Biochemist: The target is 3-dehydroquinate dehydratase from Caulobacter sp.: MVKPIHVLSGPNLNLLGTREPEIYGKDTLDDVRARCKARAAVRGLSVVFRQSNHEGALIDWVQEARTEACALVINPAGYGHTSIALLDALKTLNIPVIECHLSNPAAREDFRRHTYVSLAATGIVSGFGAASYELAIEAAAGLVGAN

The starting minibinder is: NLYDEFVDAAVIFFNALRELKKRKDRKETYEEVARAAEFIMRLFIEARSGKGSFSRSERRAIVQIAIAIARKLNQ

Predicted complex (target, then binder):
């Protein structure tokens, strides 16, 4: 069996669907999880889906993905703009890394336009709400040669 | 949960179907495809009936997977 895609969501994404729905949409994170799993399943891939507000947990999960994932999809949220430690962890990966965002960071606050995670990402999908995750799954599946 | 079991069966189905197309007449692969298809169809019927404990997103996903299966079987 091919290793799963790992999908990591950073801080505050556990509140998705209730906070700023005009910016992030009305899908909950569990809705995103269900959509990710279904999209990957059609490509013959399973998904490990995780969220944390803790930087260290995200770093530990990136390290796990080094051996346990065929690709990584990550929405780093605020840590994408601040965490060199998360960037350094991502740079150890030899699998595709797709960075995703629900909104378009270029259209928001100045500090959100700069993300360290992008320096390690194979590609970026942003601005499509929950669909950003599904498109990132498709990108990851294509890069690993899934059906 | 039941949705995760459904998705796991779908992953098995799509992988087994790919293997079956490569190496026809493998008994183990054919049996795996048949078992996964049977389980998927049971859950599809449950989701369509509205009796299962599936969210709206999960029900839509189940229908989309069923459509994808049907399309693959026509290839």
């Amino acid at each position: 069996m091919v290793k799963p895609i790992h999908v990591l969501s950073g801080p505050n994404l556990n509140l998705l669907g209730t906070r700023e729905p005009e910016i992030y949409g009305k899908d909950t994170l569990d809705d995103v999880r269900a959509r990710c799993k279904a999209r990957a399943a059609v490509r013959g891939l399973s998904v490990v889906f995780r969220q944390s507000n803790h930087e260290g947990a995200l770093i530990d999960w990136v390290q796990e993905a080094r051996t346990e994932a065929c690709a990584l999809v990550i929405n780093p949220a605020g840590y994408g703009h601040t965490s060199i430690a998360l960037l350094d962890a991502l740079k150890t990966l030899n699998i595709p890394v797709i960075e995703c965002h629900l909104s378009n960071p270029a259209a928001r606050e100045d500090f959100r336009r700069h993300t360290y995670v992008s320096l390690a990402a194979t590609g970026i999908v942003s601005g499509f709400g929950a669909a950003s995750y599904e498109l990132a799954i498709e990108a990851a599946a294509g890069l690993v040669g899934a059906n | 949960n039941l949705y995760d079991e459904f998705v796991d069966a779908a992953v098995i189905f799509f992988n087994a179907l790919r293997e079956l197309k490569k190496r026809k007449d493998r008994k183990e692969t054919y049996e795996e495809v048949a078992r996964a298809a049977e389980f998927i169809m049971r859950l599809f019927i449950e989701a369509r009936s509205g009796k299962g404990s599936f969210s709206r997103s999960e029900r839509r996903a189940i229908v989309q997977i069923a459509i994808a299966i049907a399309r693959k079987l026509n290839q």

Structural biologist: All structures and effects here are computed predictions, assessed at the binding interface, rather than measurements.

Biochemist: How would you classify the binder substitutions valine 7 to isoleucine, valine 11 to leucine and lysine 72 to asparagine: enhancing, neutral or detrimental?

Structural biologist: Strongly detrimental to predicted affinity. Originally, Val7 rests on target Lys37, and Val11 on target Ala41, Leu45 and Ser46, while Lys72 has no steady partner. The mutant cannot be placed reliably; perhaps the larger side chains crowd a close fit.

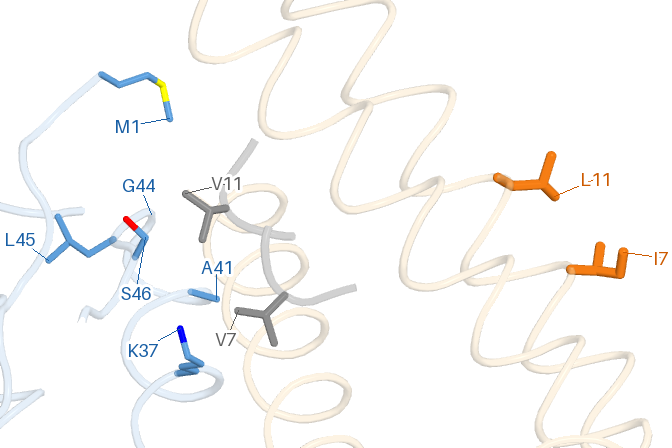
Valine 7 to isoleucine and valine 11 to leucine (old gray, new orange), overlaid on the earlier pose, with target Lys37, Ala41, Leu45 and Ser46 in blue. These views use one predicted model apiece and draw its polar contacts as dashes; some don't hold up in repeat predictions, and the text doesn't count them.

Biochemist: With tyrosine 3 to lysine and alanine 68 to leucine, does the binder become less sticky?

Structural biologist: Yes, predicted to be far less sticky, with no dependable pose. Tyr3 normally lies against target Ala34 and hydrogen-bonds to its backbone, while Ala68 meets target Val42. Flexible lysine may replace the ring poorly, or leucine may be too bulky.

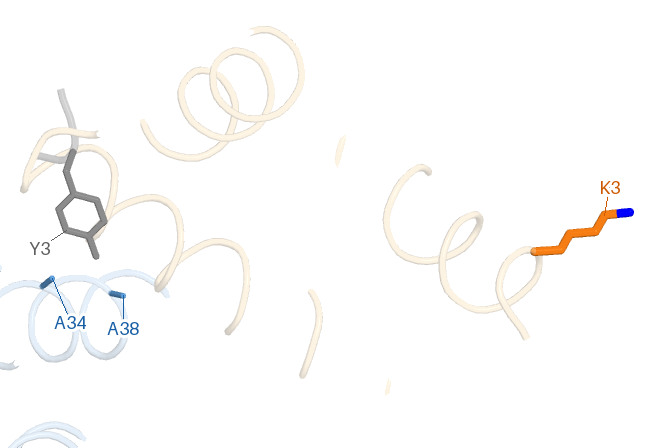
Tyrosine 3 to lysine, overlaid on the earlier pose beside target Ala34 and Ala38.

Biochemist: Would glutamate 58 to aspartate, isoleucine 65 to arginine and alanine 68 to lysine be a gain or a loss?

Structural biologist: A large predicted loss, leaving the placement uncertain. Aspartate keeps Glu58's negative charge, originally near target Asp30. Ile65 and Ala68 cover target Ala38 and Val42, a nonpolar patch that probably suits long, charged replacements badly.

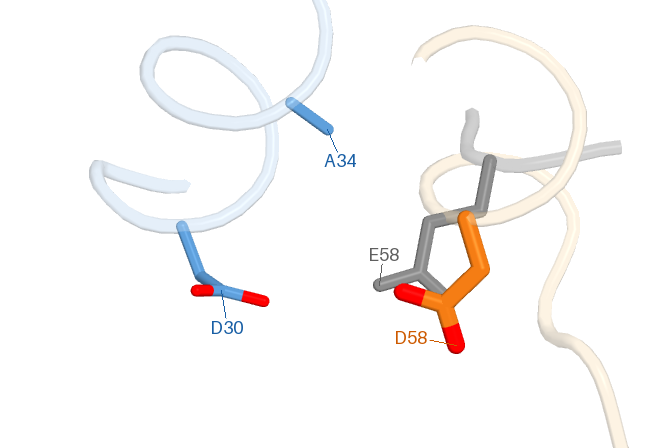
Glutamate 58 to aspartate, overlaid on the earlier pose beside target Asp30 and Ala34.

Biochemist: With phenylalanine 14 to leucine and alanine 61 to phenylalanine, does the binder hold on differently?

Structural biologist: Yes, its modelled hold is much weaker. Phe14 touches target Ala41 and Val42; leucine keeps only Val42. Ala61 grazes target Ala38, whereas phenylalanine presses against Ala34, Arg35 and Ala38. That bulk may shift the binder, which gains contacts elsewhere but loses Ser57's packing against target Asp31.

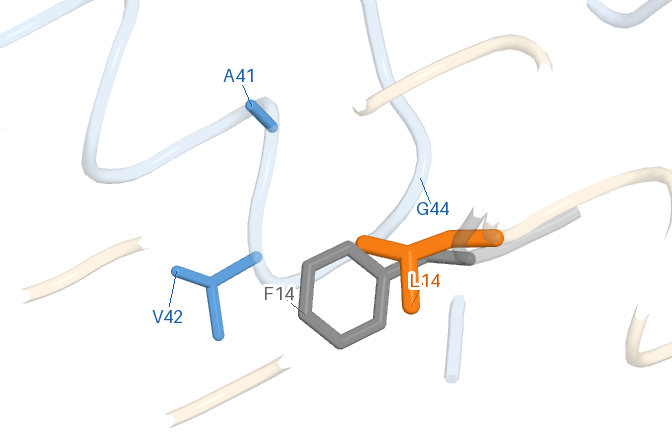
Phenylalanine 14 to leucine, with target Ala41, Val42 and Gly44.

Biochemist: Is binding impaired by phenylalanine 14 to arginine with lysine 72 to alanine?

Structural biologist: Yes, severely, in the prediction. Arg14 trades the ring's contacts for packing on target Arg43 and Gly44 and hydrogen bonds to the backbone of target Val42 and Asn147. Position 72 has no steady partner either way, so the contacts don't explain the drop.

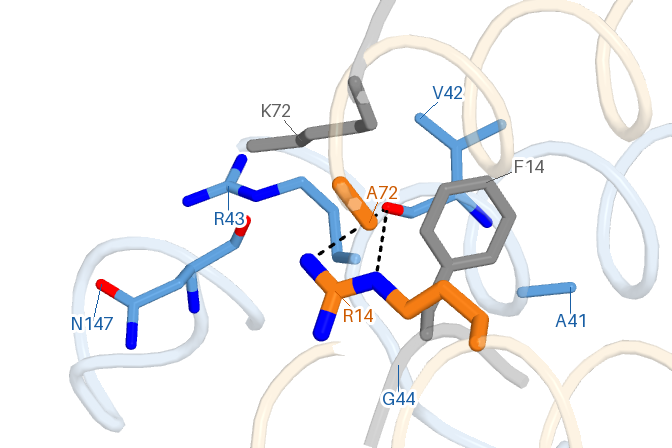
Phenylalanine 14 to arginine and lysine 72 to alanine, with target Val42, Arg43, Gly44 and Asn147.

Biochemist: How would you classify asparagine 1 to aspartate, tyrosine 3 to asparagine and isoleucine 65 to leucine?

Structural biologist: Strongly detrimental, as computed, with no reliable pose. Asn1 only brushes target Arg33. Likelier causes are asparagine falling short of Tyr3's contacts with target Ala34, or leucine fitting differently against target Ala38.

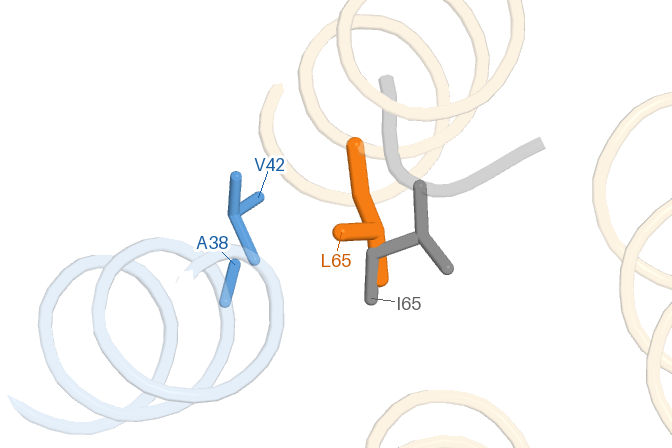
Isoleucine 65 to leucine, with target Ala38 and Val42.

Biochemist: Do phenylalanine 14 to tyrosine, asparagine 15 to lysine and serine 57 to glycine make it less sticky?

Structural biologist: Yes, predicted stickiness falls sharply. Position 14 loses target Ala41, position 15 loses its hydrogen bond to target Gly44's backbone, and Gly57 bonds to target Asp31 through its backbone without serine's packing. Binder Ala68 also leaves target Val42. A new salt bridge from Asp4 to target Lys37 apparently cannot compensate.

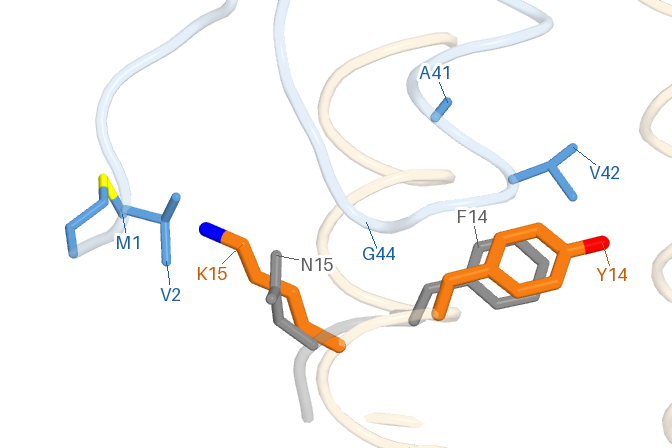
Phenylalanine 14 to tyrosine and asparagine 15 to lysine, with target Ala41, Val42 and Gly44.

Biochemist: Would valine 7 to aspartate with isoleucine 65 to leucine be a gain or a loss?

Structural biologist: A large predicted loss, without a trustworthy pose. Aspartate might seem a natural partner for target Lys37, but Val7 probably exploits that lysine's hydrocarbon stem. Leucine's fit against target Ala38 could also be responsible.

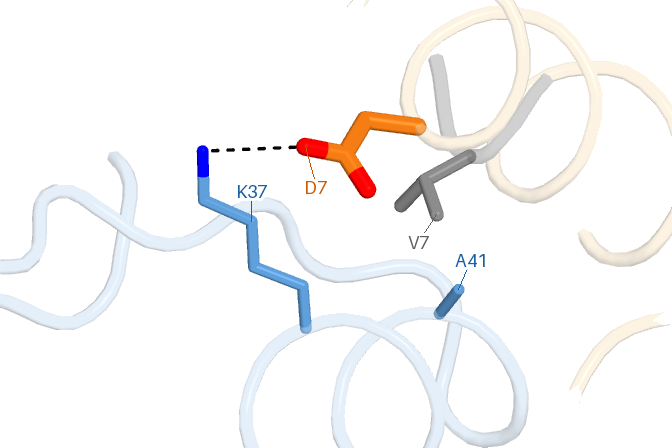
Valine 7 to aspartate, with target Lys37 and Ala41.

Biochemist: With lysine 24 to proline, glutamate 38 to arginine and isoleucine 65 to valine, does it hold on differently?

Structural biologist: Yes, it is predicted to hold better, and this mutant replaces the starting design as the current lead. Val65 keeps isoleucine's contact with target Ala38 using a smaller, similarly branched side chain. Binder positions 24, in a loop, and 38, in helix 2, make no lasting target contact before or after, so the source of the gain is unclear.

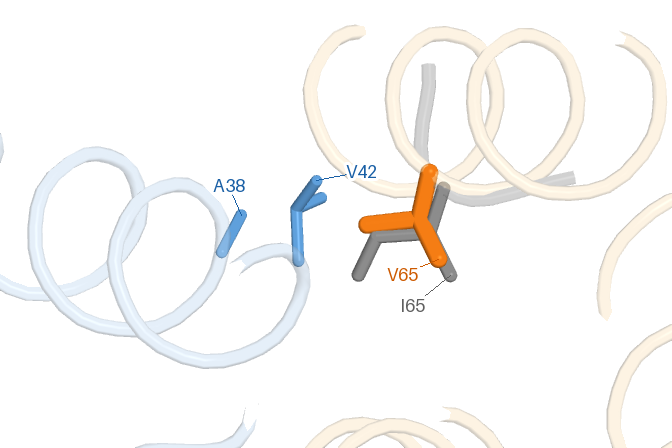
Isoleucine 65 to valine, with target Ala38 and Val42.

Biochemist: Is the current lead's binding impaired by valine 7 to glutamine, phenylalanine 14 to isoleucine and serine 57 to arginine?

Structural biologist: Yes, predicted binding suffers greatly, and no convincing pose emerges. The substitutions may disturb three contacts at once: Val7 on target Lys37, Phe14 on target Val42, and little Ser57's hydrogen bond to target Asp31, where arginine may not fit despite its complementary charge.

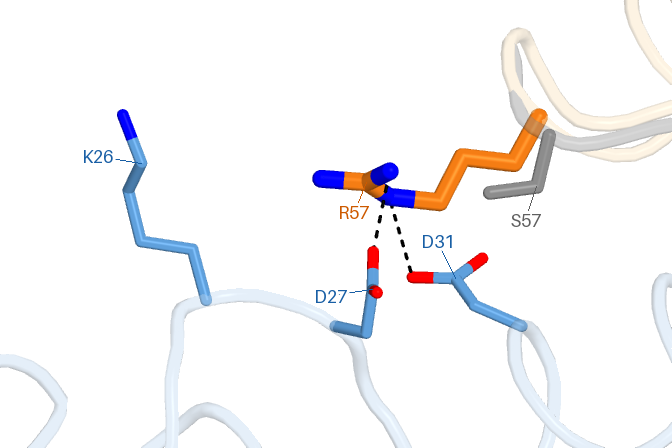
Serine 57 to arginine, with target Lys26, Asp27 and Asp31.

Biochemist: How would you classify tyrosine 3 to histidine, arginine 60 to tyrosine and alanine 68 to glutamate?

Structural biologist: Strongly detrimental in the model. His3 still touches target Ala34 but loses tyrosine's hydrogen bond. Glu68 keeps alanine's contact with target Val42, probably at the cost of putting charge against a nonpolar group. Neither residue at 60 steadily engages the target.

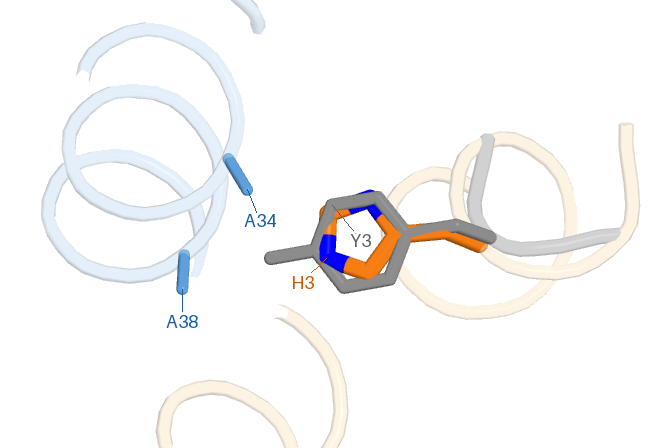
Tyrosine 3 to histidine, with target Ala34 and Ala38.

Biochemist: Do tyrosine 3 to isoleucine and phenylalanine 14 to valine make it less sticky?

Structural biologist: Yes, much less, by prediction. Ile3 gives up target Ala34 and merely grazes Arg33, while position 14 moves from target Val42 to Gly44. New contacts from binder Arg18, Ala61 and Lys72 apparently cannot replace the two rings.

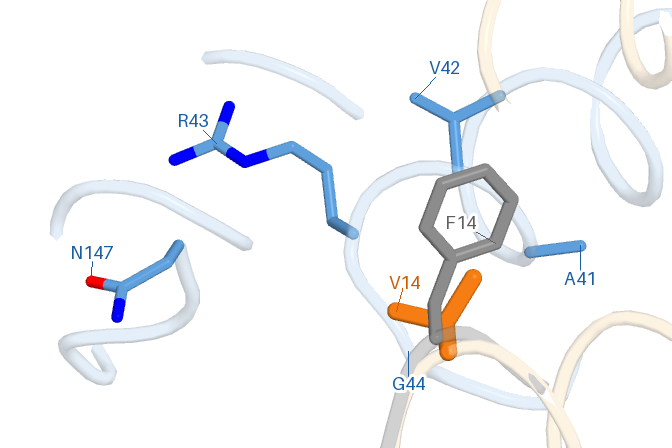
Phenylalanine 14 to valine, with target Ala41, Val42 and Gly44.

Biochemist: Would arginine 18 to valine with alanine 68 to serine be a gain or a loss?

Structural biologist: Neither: predicted binding is about the same, so the current lead stays. Valine preserves Arg18's packing against target Asn147, and serine, nearly as small as alanine, still meets target Val42.

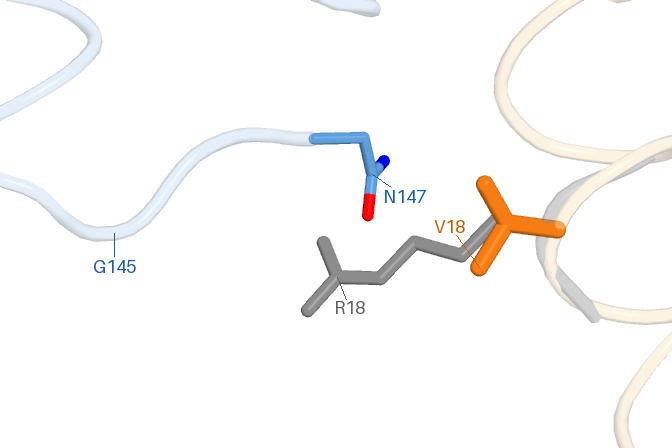
Arginine 18 to valine, with target Gly145 and Asn147.

Biochemist: With alanine 10 to lysine, valine 11 to asparagine and asparagine 15 to leucine, does it hold on differently?

Structural biologist: Yes, it loses much of its predicted hold, and its placement is uncertain. Ala10 sits at the edge of target Ala41, perhaps with little room for lysine. Asn11 brings polarity where valine meets target Ala41 and Leu45, and leucine's side chain cannot reproduce Asn15's hydrogen bond to target Gly44.

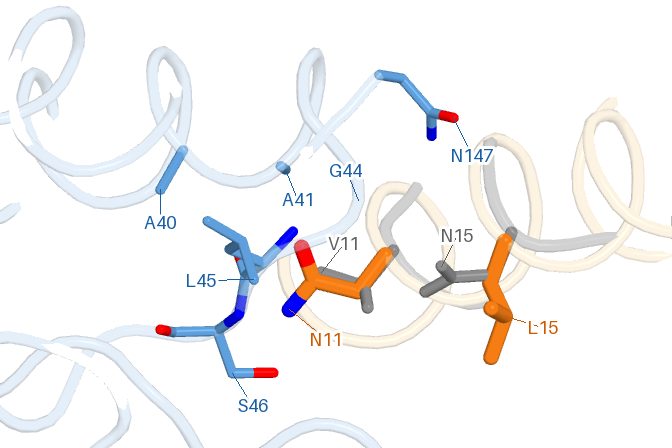
Valine 11 to asparagine and asparagine 15 to leucine, overlaid on the earlier pose beside target Ala41, Gly44 and Leu45.

Biochemist: Is binding impaired by phenylalanine 14 to asparagine with alanine 61 to isoleucine?

Structural biologist: Yes, modelled binding is weaker. Asn14 keeps target Val42 and adds a hydrogen bond to Ala41's backbone. Ile61 presses on target Ala34 and Arg35, where alanine hardly reaches the surface. It may wedge helix 3 away, since Ser57 and Val65 lose their packing on target Asp31 and Ala38.

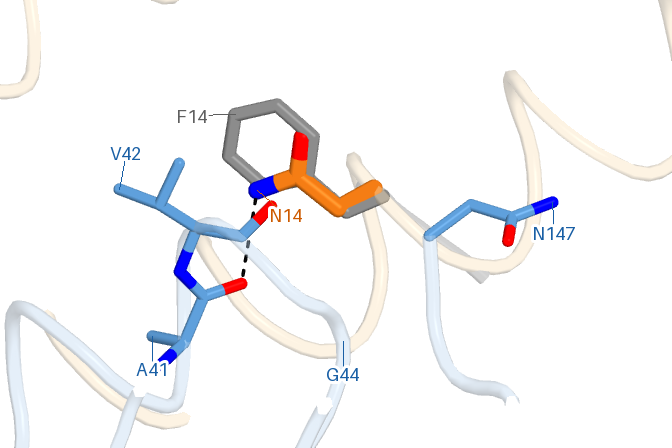
Phenylalanine 14 to asparagine, with target Ala41 and Val42.

Biochemist: How would you classify phenylalanine 14 to arginine with isoleucine 69 to leucine?

Structural biologist: Enhancing for predicted affinity, making this the current lead. Arg14 retains the ring's contact with target Val42, reaches Gly44, and hydrogen-bonds to Val42's backbone and to Asn147. Position 69, previously without a steady partner, grazes target Val42. Binder Val65 now also meets that valine, and Arg18 bonds to target Arg43's backbone. Arg14 fares badly in the earlier mutant with Ala72, so any benefit seems to depend on its surroundings.

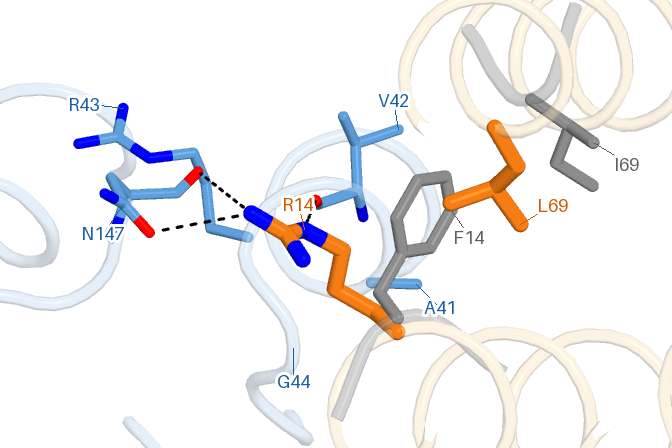
Phenylalanine 14 to arginine and isoleucine 69 to leucine, with target Val42, Arg43, Gly44 and Asn147.

Biochemist: Do alanine 61 to glycine and alanine 68 to serine make it less sticky?

Structural biologist: Yes, far less, as modelled. Gly61 loses a faint contact with target Ala34, while Ser68 keeps target Val42. Despite new contacts from Asp4 and Glu58, binder Arg14 and Arg18 lose hydrogen bonds to target Asn147 and Arg43. Ser68 is tolerated alongside Val18, so glycine loosening the helix is plausible, though unproven.

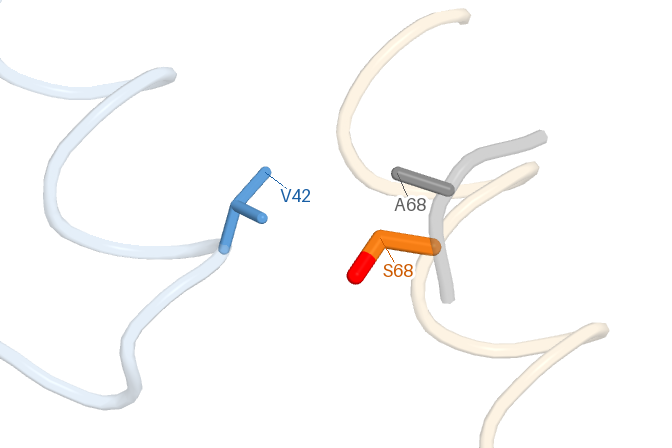
Alanine 68 to serine, with target Val42.

Biochemist: Which design is best overall?

Structural biologist: The current lead, carrying Arg14, Pro24, Arg38, Val65 and Leu69, has a confidently modelled interface and far better predicted binding than the start: NLYDEFVDAAVIFRNALRELKKRPDRKETYEEVARAARFIMRLFIEARSGKGSFSRSERRAIVQVAIALARKLNQ

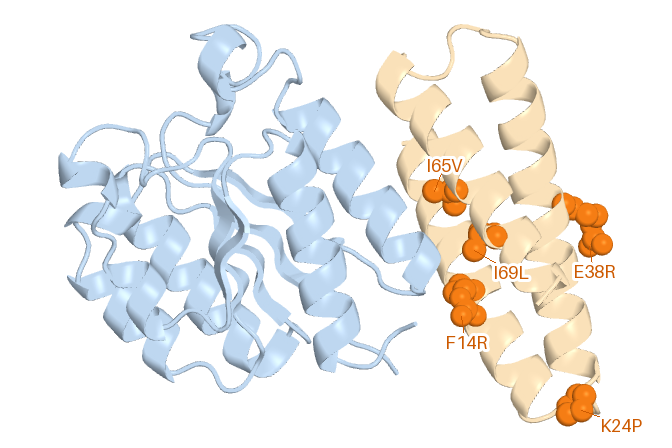
The final complex, with the target pale blue, the binder pale orange and substituted side chains as orange spheres.

Biochemist: What does this target want from a binder?

Structural biologist: The predictions favor compact side chains along the target's helix: Val7 against target Lys37, Val11 against Ala41 and the adjoining loop, and Val65 and Ala68 over the target's Ala38 and Val42 patch.

Polar contacts flank that core. At one end, binder Tyr3, Asp4 and Ser57 pair with target Ala34's backbone, Arg33 and Asp31, respectively. At the other, the hydrogen-bond donors Asn15, Arg18 and, in a suitable context, Arg14 engage the target's backbone from Val42 to Gly44, plus Asn147.

The predictions disfavor mutants with bulk or glycine at binder position 61, charge at 65 or 68, larger or polar residues at 7 and 11, or a replacement for Tyr3. Because those substitutions come in combinations, each individual preference remains an inference.